# A nanobody against the loops of a PilT domain protein

A glutamine on a loop of the target, a PilT domain protein from Sphingobacteriaceae, sits ringed by side chains from the starting nanobody. Both the structures and the binding outcomes described here are computed, not measured.

Target: MDSKVFLDANFLLDFLLKRKGYDIAFQLLSLAQKRKIKAFTNPSIIQTISFYLQKNFDPTISKVLLLELLKILTIVETDQETILNALNSPIKDIEDAIHYYTVLKHQLDYLITNDIDFLKLDSSLISIKTPTDFLKLFQD

Starting nanobody: QVQLQESGGGLVQAGGSLRLSCAVSGIDFSESRLYWYRQAPGKQRELVAIIKTSGETKYADSAKGRFTISRDNTKNTVYLQMDNLKPEDTAVYYCNALYDDVSYWGQGTQVTVSS

Modelled complex:
Amino acid sequence: MDSKVFLDANFLLDFLLKRKGYDIAFQLLSLAQKRKIKAFTNPSIIQTISFYLQKNFDPTISKVLLLELLKILTIVETDQETILNALNSPIKDIEDAIHYYTVLKHQLDYLITNDIDFLKLDSSLISIKTPTDFLKLFQD
Amino acid sequence: QVQLQESGGGLVQAGGSLRLSCAVSGIDFSESRLYWYRQAPGKQRELVAIIKTSGETKYADSAKGRFTISRDNTKNTVYLQMDNLKPEDTAVYYCNALYDDVSYWGQGTQVTVSS
């Protein structure tokens, strides 16, 4: 069964910019490429990673990298109802709340992050895990 | 023509039990994830329980220990057993099926828990 996994900006930048977390990010994205999981992100994360890509590459290369990434990832939208639910929630970090409620709205299973505060929002409905801890669930 | 039809709602006294059913047609039920949501008056719709195609279940904190989601793939039906009901469980309960990345909704069934 395909796990539905939401990927944050820092995870994707680790892969795209070959940062410290590159090897783990590559392994997780390989699962998505092989269709063992379904990987998702949203437009605001694309905008964020585009900003950092253009610090390292010209726009032509940045566009190619994003187009290749989107062959693996599916975009989910965040509507006004989702943002209102996030703002009315007890989650104090607004960005984390919006991502959490986007994952709920789109019925995704996992949110992948290395953010210690976001990891504390792990719940019975949504599993929030580091990339390393998520990969431990997929043993071949 | 995907159809989800909830049934089993009604009026029950606090501490009582109800079993909701949702019959699903028009999609491959065995390949669908099934969800129960609820919406109380003046509140946002909230997720109550999930059952995956594998049979794995997940519950909102408000439902844990009192509600049980189950599925019968031979009848294309998902159930929500609700025990030890409380007045705050009063809501319209909605069945939802996720199939091939498309989410389908039922019309809802009213559950009213009197004190």

Numbering runs sequentially along each chain and follows no antibody scheme. The glutamine is target Gln107, and the site also includes Asp2, Lys4, Lys38, Asp109 and the Ser124–Leu125 loop. Each design is made from the reference, the best design so far, and compared with it.

## CDR1 and CDR3 around Gln107 and Asp109

If the binder takes on Y35D+L98I, its engagement with the target will likely be severely impaired. In the reference, Tyr35 of CDR1 and Leu98 of CDR3 rest against target Gln107, and Leu98 also meets target Lys4. The mutant cannot be placed reliably, and neither mutation can be blamed alone.

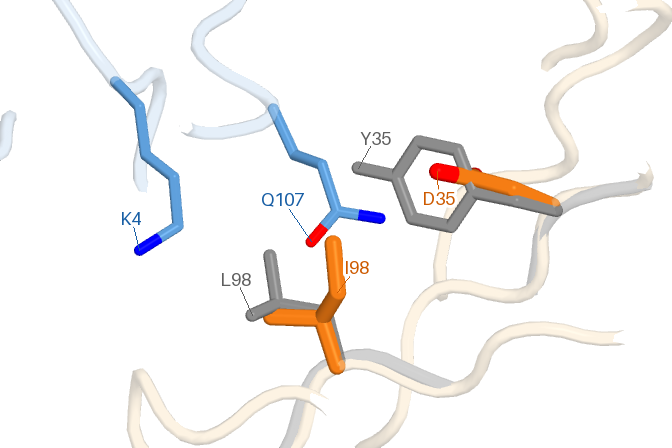
Y35D+L98I is overlaid on the reference pose, with old side chains gray, new ones orange, and target Lys4 and Gln107 blue. Only one of the repeated predictions is pictured each time, with dashes for its possible hydrogen bonds; some don't hold up in repeat predictions, and the text doesn't count them.

If you make R33H in this binder, predicted binding goes down. Arg33 of CDR1 forms a salt bridge with target Asp109, hydrogen-bonds to the Asp2 backbone and lies against Lys4. The shorter, mostly neutral histidine only leans on target Met1, and new contacts from binder Lys58 and Ala60 apparently do not compensate.

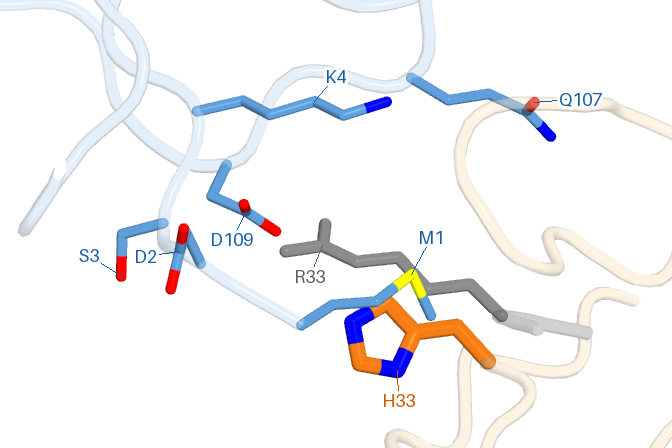
R33H is shown with target Met1, Asp2, Lys4 and Asp109.

## The Ser124 loop and the rim of Gln107

K58Y+S103R greatly weakens predicted binding. Lys58 of CDR2 lies along target Ser124 and Leu125, while Ser103 of CDR3 hydrogen-bonds to target Gln107. Both replacements add bulk, but without a dependable pose, crowding is only a guess.

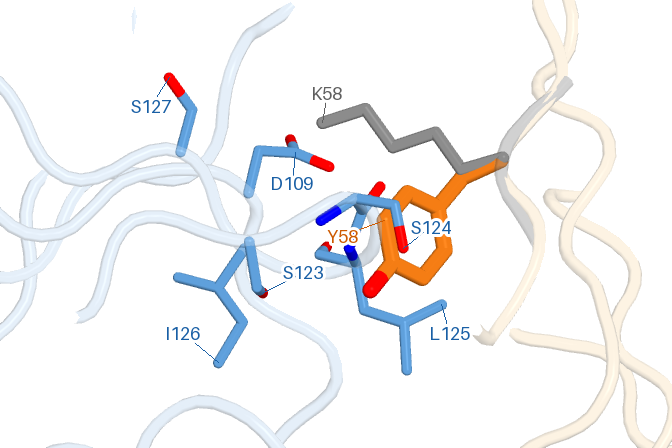
K58Y is overlaid on the reference pose beside target Asp109 and Ser123 through Ser127.

With Y59V+S103N, engagement will likely be enhanced. Val59 of CDR2 keeps the tyrosine's backbone hydrogen bond to target Ser124, and Asn103 keeps the serine's bond to target Gln107. In the framework, Ala60 now meets target Leu125 and the Asp61 backbone bonds to Ser124, suggesting a closer fit. Neither mutation is isolated, and both enter the reference.

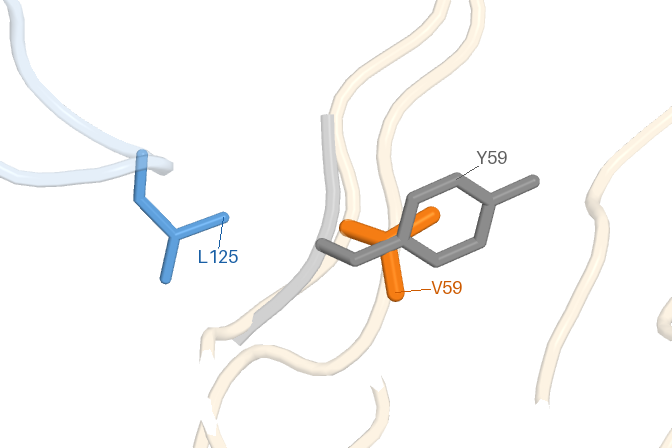
Y59V is shown near target Leu125.

## Gln107 and the target's N-terminus

If you make Y35H, predicted binding drops sharply. Binder Tyr35 offers target Gln107 a broad aromatic surface, whereas the smaller, more polar histidine yields no trustworthy complex.

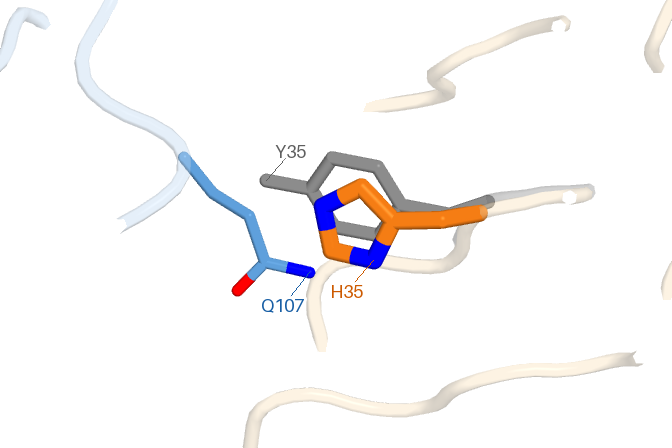
Y35H is shown beside target Gln107.

Y35V greatly weakens modelled binding. Valine only grazes target Gln107, while binder Arg33 gains a bond to that residue's backbone but comes close to the like charge of target Lys4. A small hydrophobic group seems unable to replace the tyrosine's reach and surface.

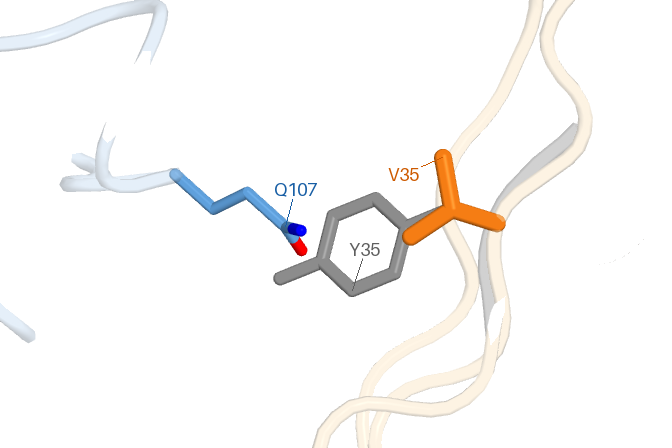
Y35V is shown beside target Gln107.

If the binder takes on R33L, engagement will likely be badly impaired. In this reference, Arg33 forms salt bridges with both Asp2 and Asp109 of the target. Leucine offers these acids neither charge nor hydrogen bonds, and the design has no reliable pose.

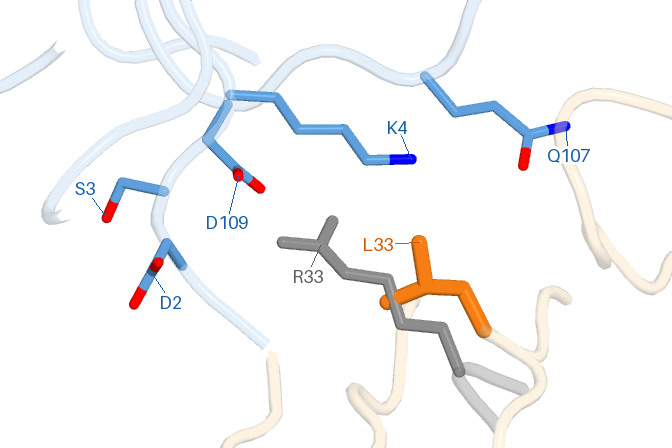
R33L is shown with target Asp2, Lys4 and Asp109.

If you make L98Q, predicted binding stays about the same. The leucine's packing against target Gln107 gives way to hydrogen bonds with Gln107 and Lys4, while binder Arg33 sits close to that positively charged lysine. Gains and losses may cancel, and the reference keeps Leu98.

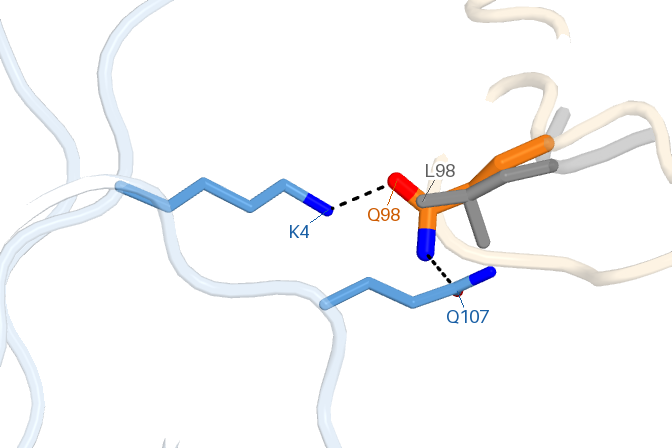
L98Q is shown with target Lys4 and Gln107.

R33L+L98F severely weakens predicted binding. The design gives up the arginine's salt bridges, enlarges a side chain that rests on target Gln107, and cannot be placed with confidence. R33L alone already does great harm, so this says little about phenylalanine.

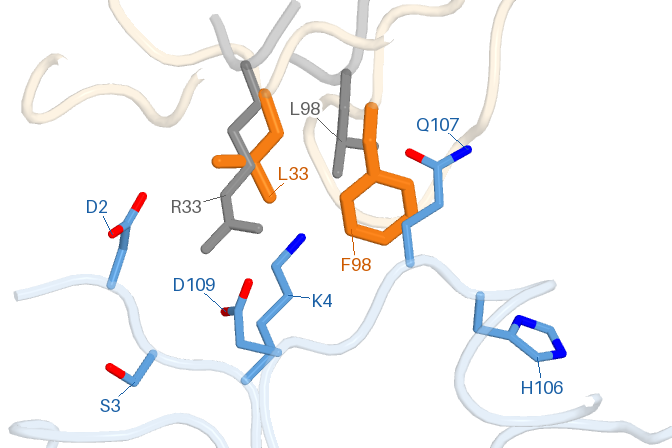
R33L+L98F is shown with target Asp2, Lys4, Gln107 and Asp109.

With R33N+V59F, engagement will likely be strongly impaired. Asn33 holds no lasting contact in place of the arginine's salt bridges, while Phe59 still bonds to target Ser124 through its backbone. Binder Lys58 gains contacts with target Ser124 and Ser127, but the Ala60 packing and the Asp61 backbone bond disappear. Either mutation may contribute.

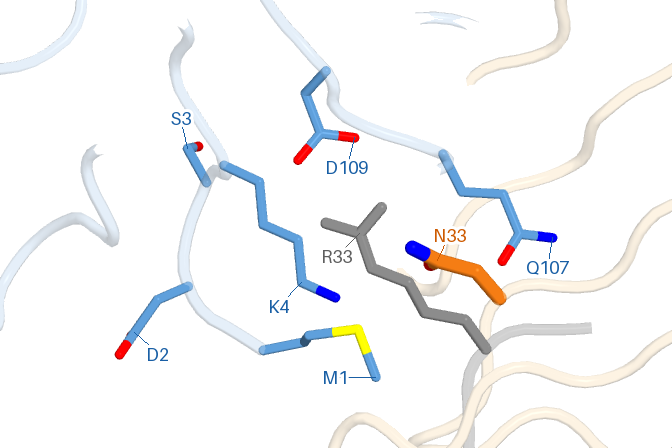
R33N is shown with target Met1, Asp2, Lys4 and Asp109.

If you make N96L, predicted binding falls steeply. Asn96 of CDR3 hydrogen-bonds to target Gln107. Leucine is similar in size but cannot make that bond, and no dependable pose emerges, which suggests that the glutamine needs a polar partner here.

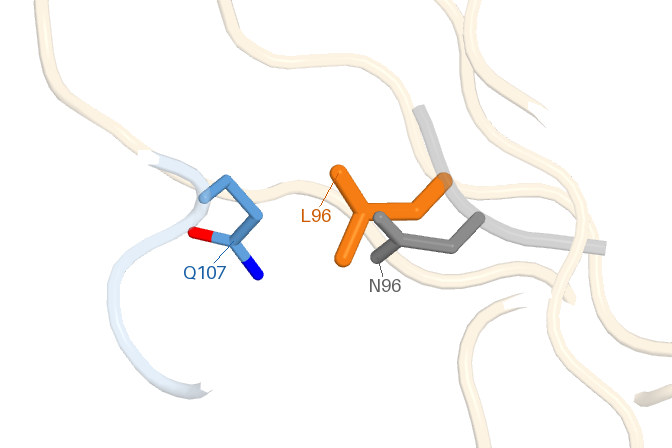
N96L is shown beside target Gln107.

R33Y weakens computed binding. Tyrosine only brushes target Met1 and Asp109, and a new bond from binder Lys58 to target Ser127 does not appear to offset the lost salt bridges. As with histidine, a ring seems a poor substitute for a long cation.

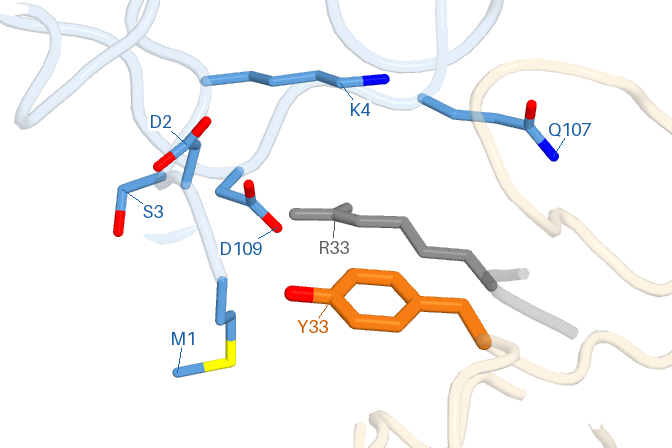
R33Y is shown with target Met1, Asp2 and Asp109.

If the binder takes on R33N+K58H, engagement will likely be greatly impaired. The mutations remove the arginine that pairs with target Asp2 and Asp109 and the lysine that lies on Leu125. The resulting pose is uncertain; losing positive charge near the acids is a plausible cause.

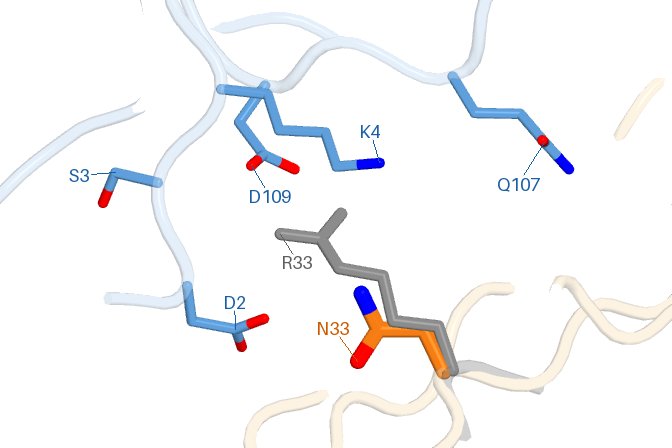
R33N is overlaid on the reference pose near target Asp2, Lys4 and Asp109.

## CDR3 beside Gln107, Lys4 and Lys38

If you make L34M+N103S, predicted binding goes down. Position 34 of CDR1 has no persistent target contact with either side chain, and Ser103 bonds to target Gln107 as Asn103 does. The contacts do not explain the loss.

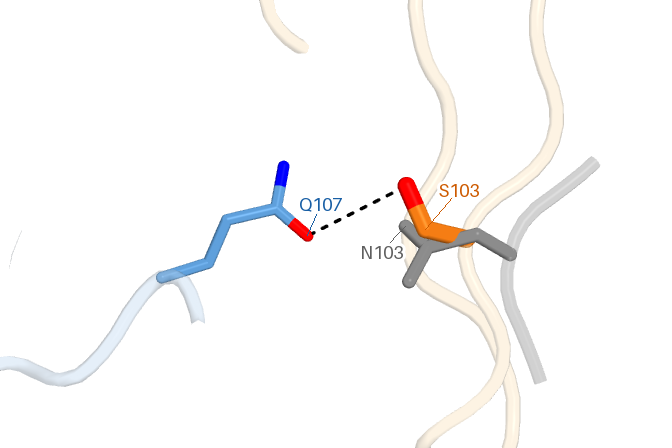
N103S is shown beside target Gln107.

D101N weakens predicted binding. Asp101 of CDR3 forms salt bridges with target Lys4 and Lys38, both on strands, whereas asparagine scarcely reaches Lys4. Since the shape hardly changes, the negative charge is probably what matters.

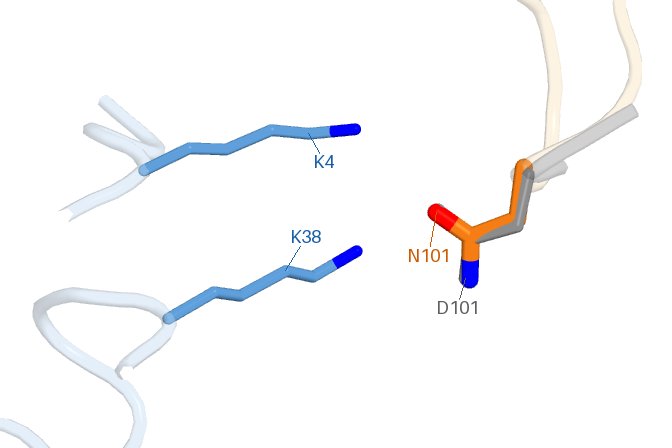
D101N is shown with target Lys4 and Lys38.

## CDR2 facing Asp109 and Asp2

With K52R, engagement will likely be roughly preserved. Arginine keeps this CDR2 lysine's salt bridge to target Asp109 and adds packing there, while binder Lys58 gains a bond to target Ser127. Either cation seems to serve, and the reference keeps Lys52.

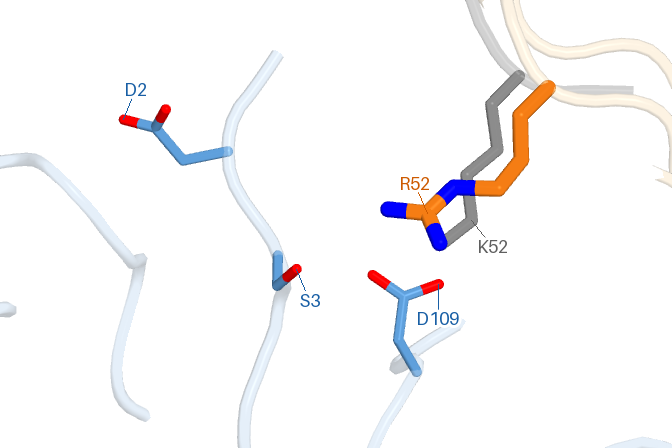
K52R is shown with target Asp2, Ser3 and Asp109.

If you make K58R, predicted binding goes up. Lys58 only rests on target Leu125. Arginine keeps that contact, lies against target Asp109, and hydrogen-bonds to both residues' backbones as well as to target Tyr110 and Ser127. Its broad guanidinium group probably spans acceptors that lysine's single amine cannot. The backbone of binder Thr53 also gains a bond to target Asp2, and K58R joins the reference.

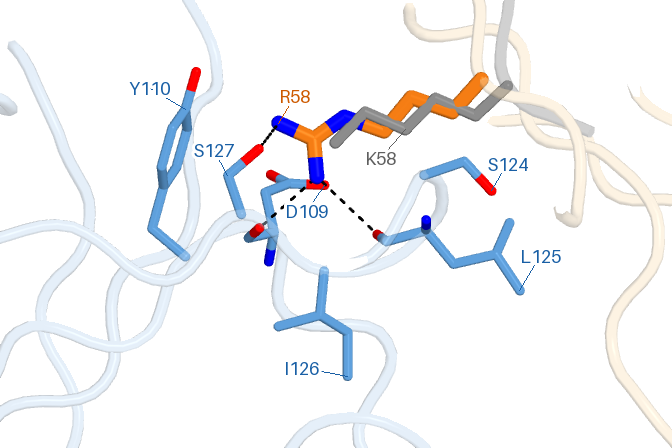
K58R is shown with target Asp109, Tyr110, Leu125 and Ser127.

S54D improves predicted binding. Ser54 of CDR2 makes no consistent target contact, but aspartate hydrogen-bonds to the backbone of target Asp2, as binder Lys52 now also does. An acid can plausibly suit this spot because its partner is the main chain of Asp2 and not the carboxylate. S54D is carried forward.

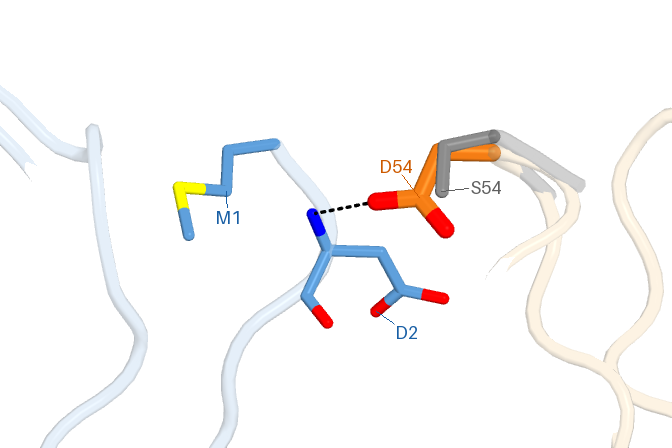
S54D is shown with target Met1 and Asp2.

## The whole interface

The best design is Y59V+S103N+K58R+S54D. It is predicted to bind far better than the starting nanobody, and its interface is modelled with confidence.

Final nanobody: QVQLQESGGGLVQAGGSLRLSCAVSGIDFSESRLYWYRQAPGKQRELVAIIKTDGETRVADSAKGRFTISRDNTKNTVYLQMDNLKPEDTAVYYCNALYDDVNYWGQGTQVTVSS

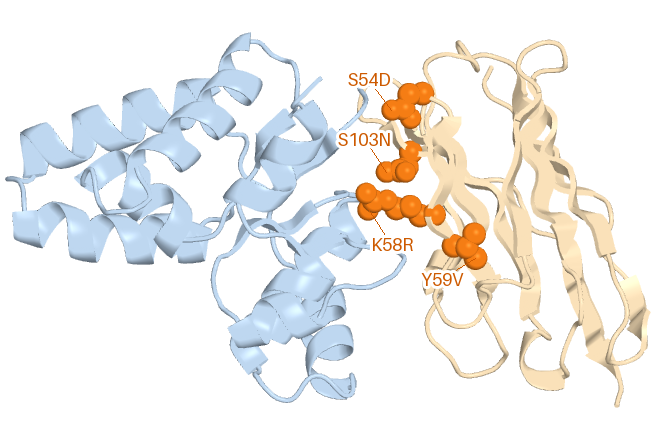
The final complex shows the target in pale blue, the binder in pale orange, and side chains that differ from the start as orange spheres.

Around target Gln107, the predictions favor a large aromatic side chain at binder position 35 and hydrogen-bonding partners at 96 and 103. Position 98 accepts leucine or glutamine. Framework Tyr37 also bonds to Gln107, and binder Leu47, Ile50 and Ala60 cover target Leu125, though none of these is tested by mutation. Val59 and Asn103 are supported only as a pair.

Facing target Asp2 and Asp109, they favor long cations: arginine at 33, lysine or arginine at 52, and arginine at 58, where it also reaches target Tyr110 and Ser127. They favor aspartate at 54, for the Asp2 backbone, and at 101, although that residue's salt bridges to the target's lysines are not evident in the final model.

The predictions argue against replacing Arg33, shrinking Tyr35, making Asn96 hydrophobic or neutralizing Asp101. They favor keeping those side chains and adding hydrogen bonds from CDR2, including bonds to the target's backbone.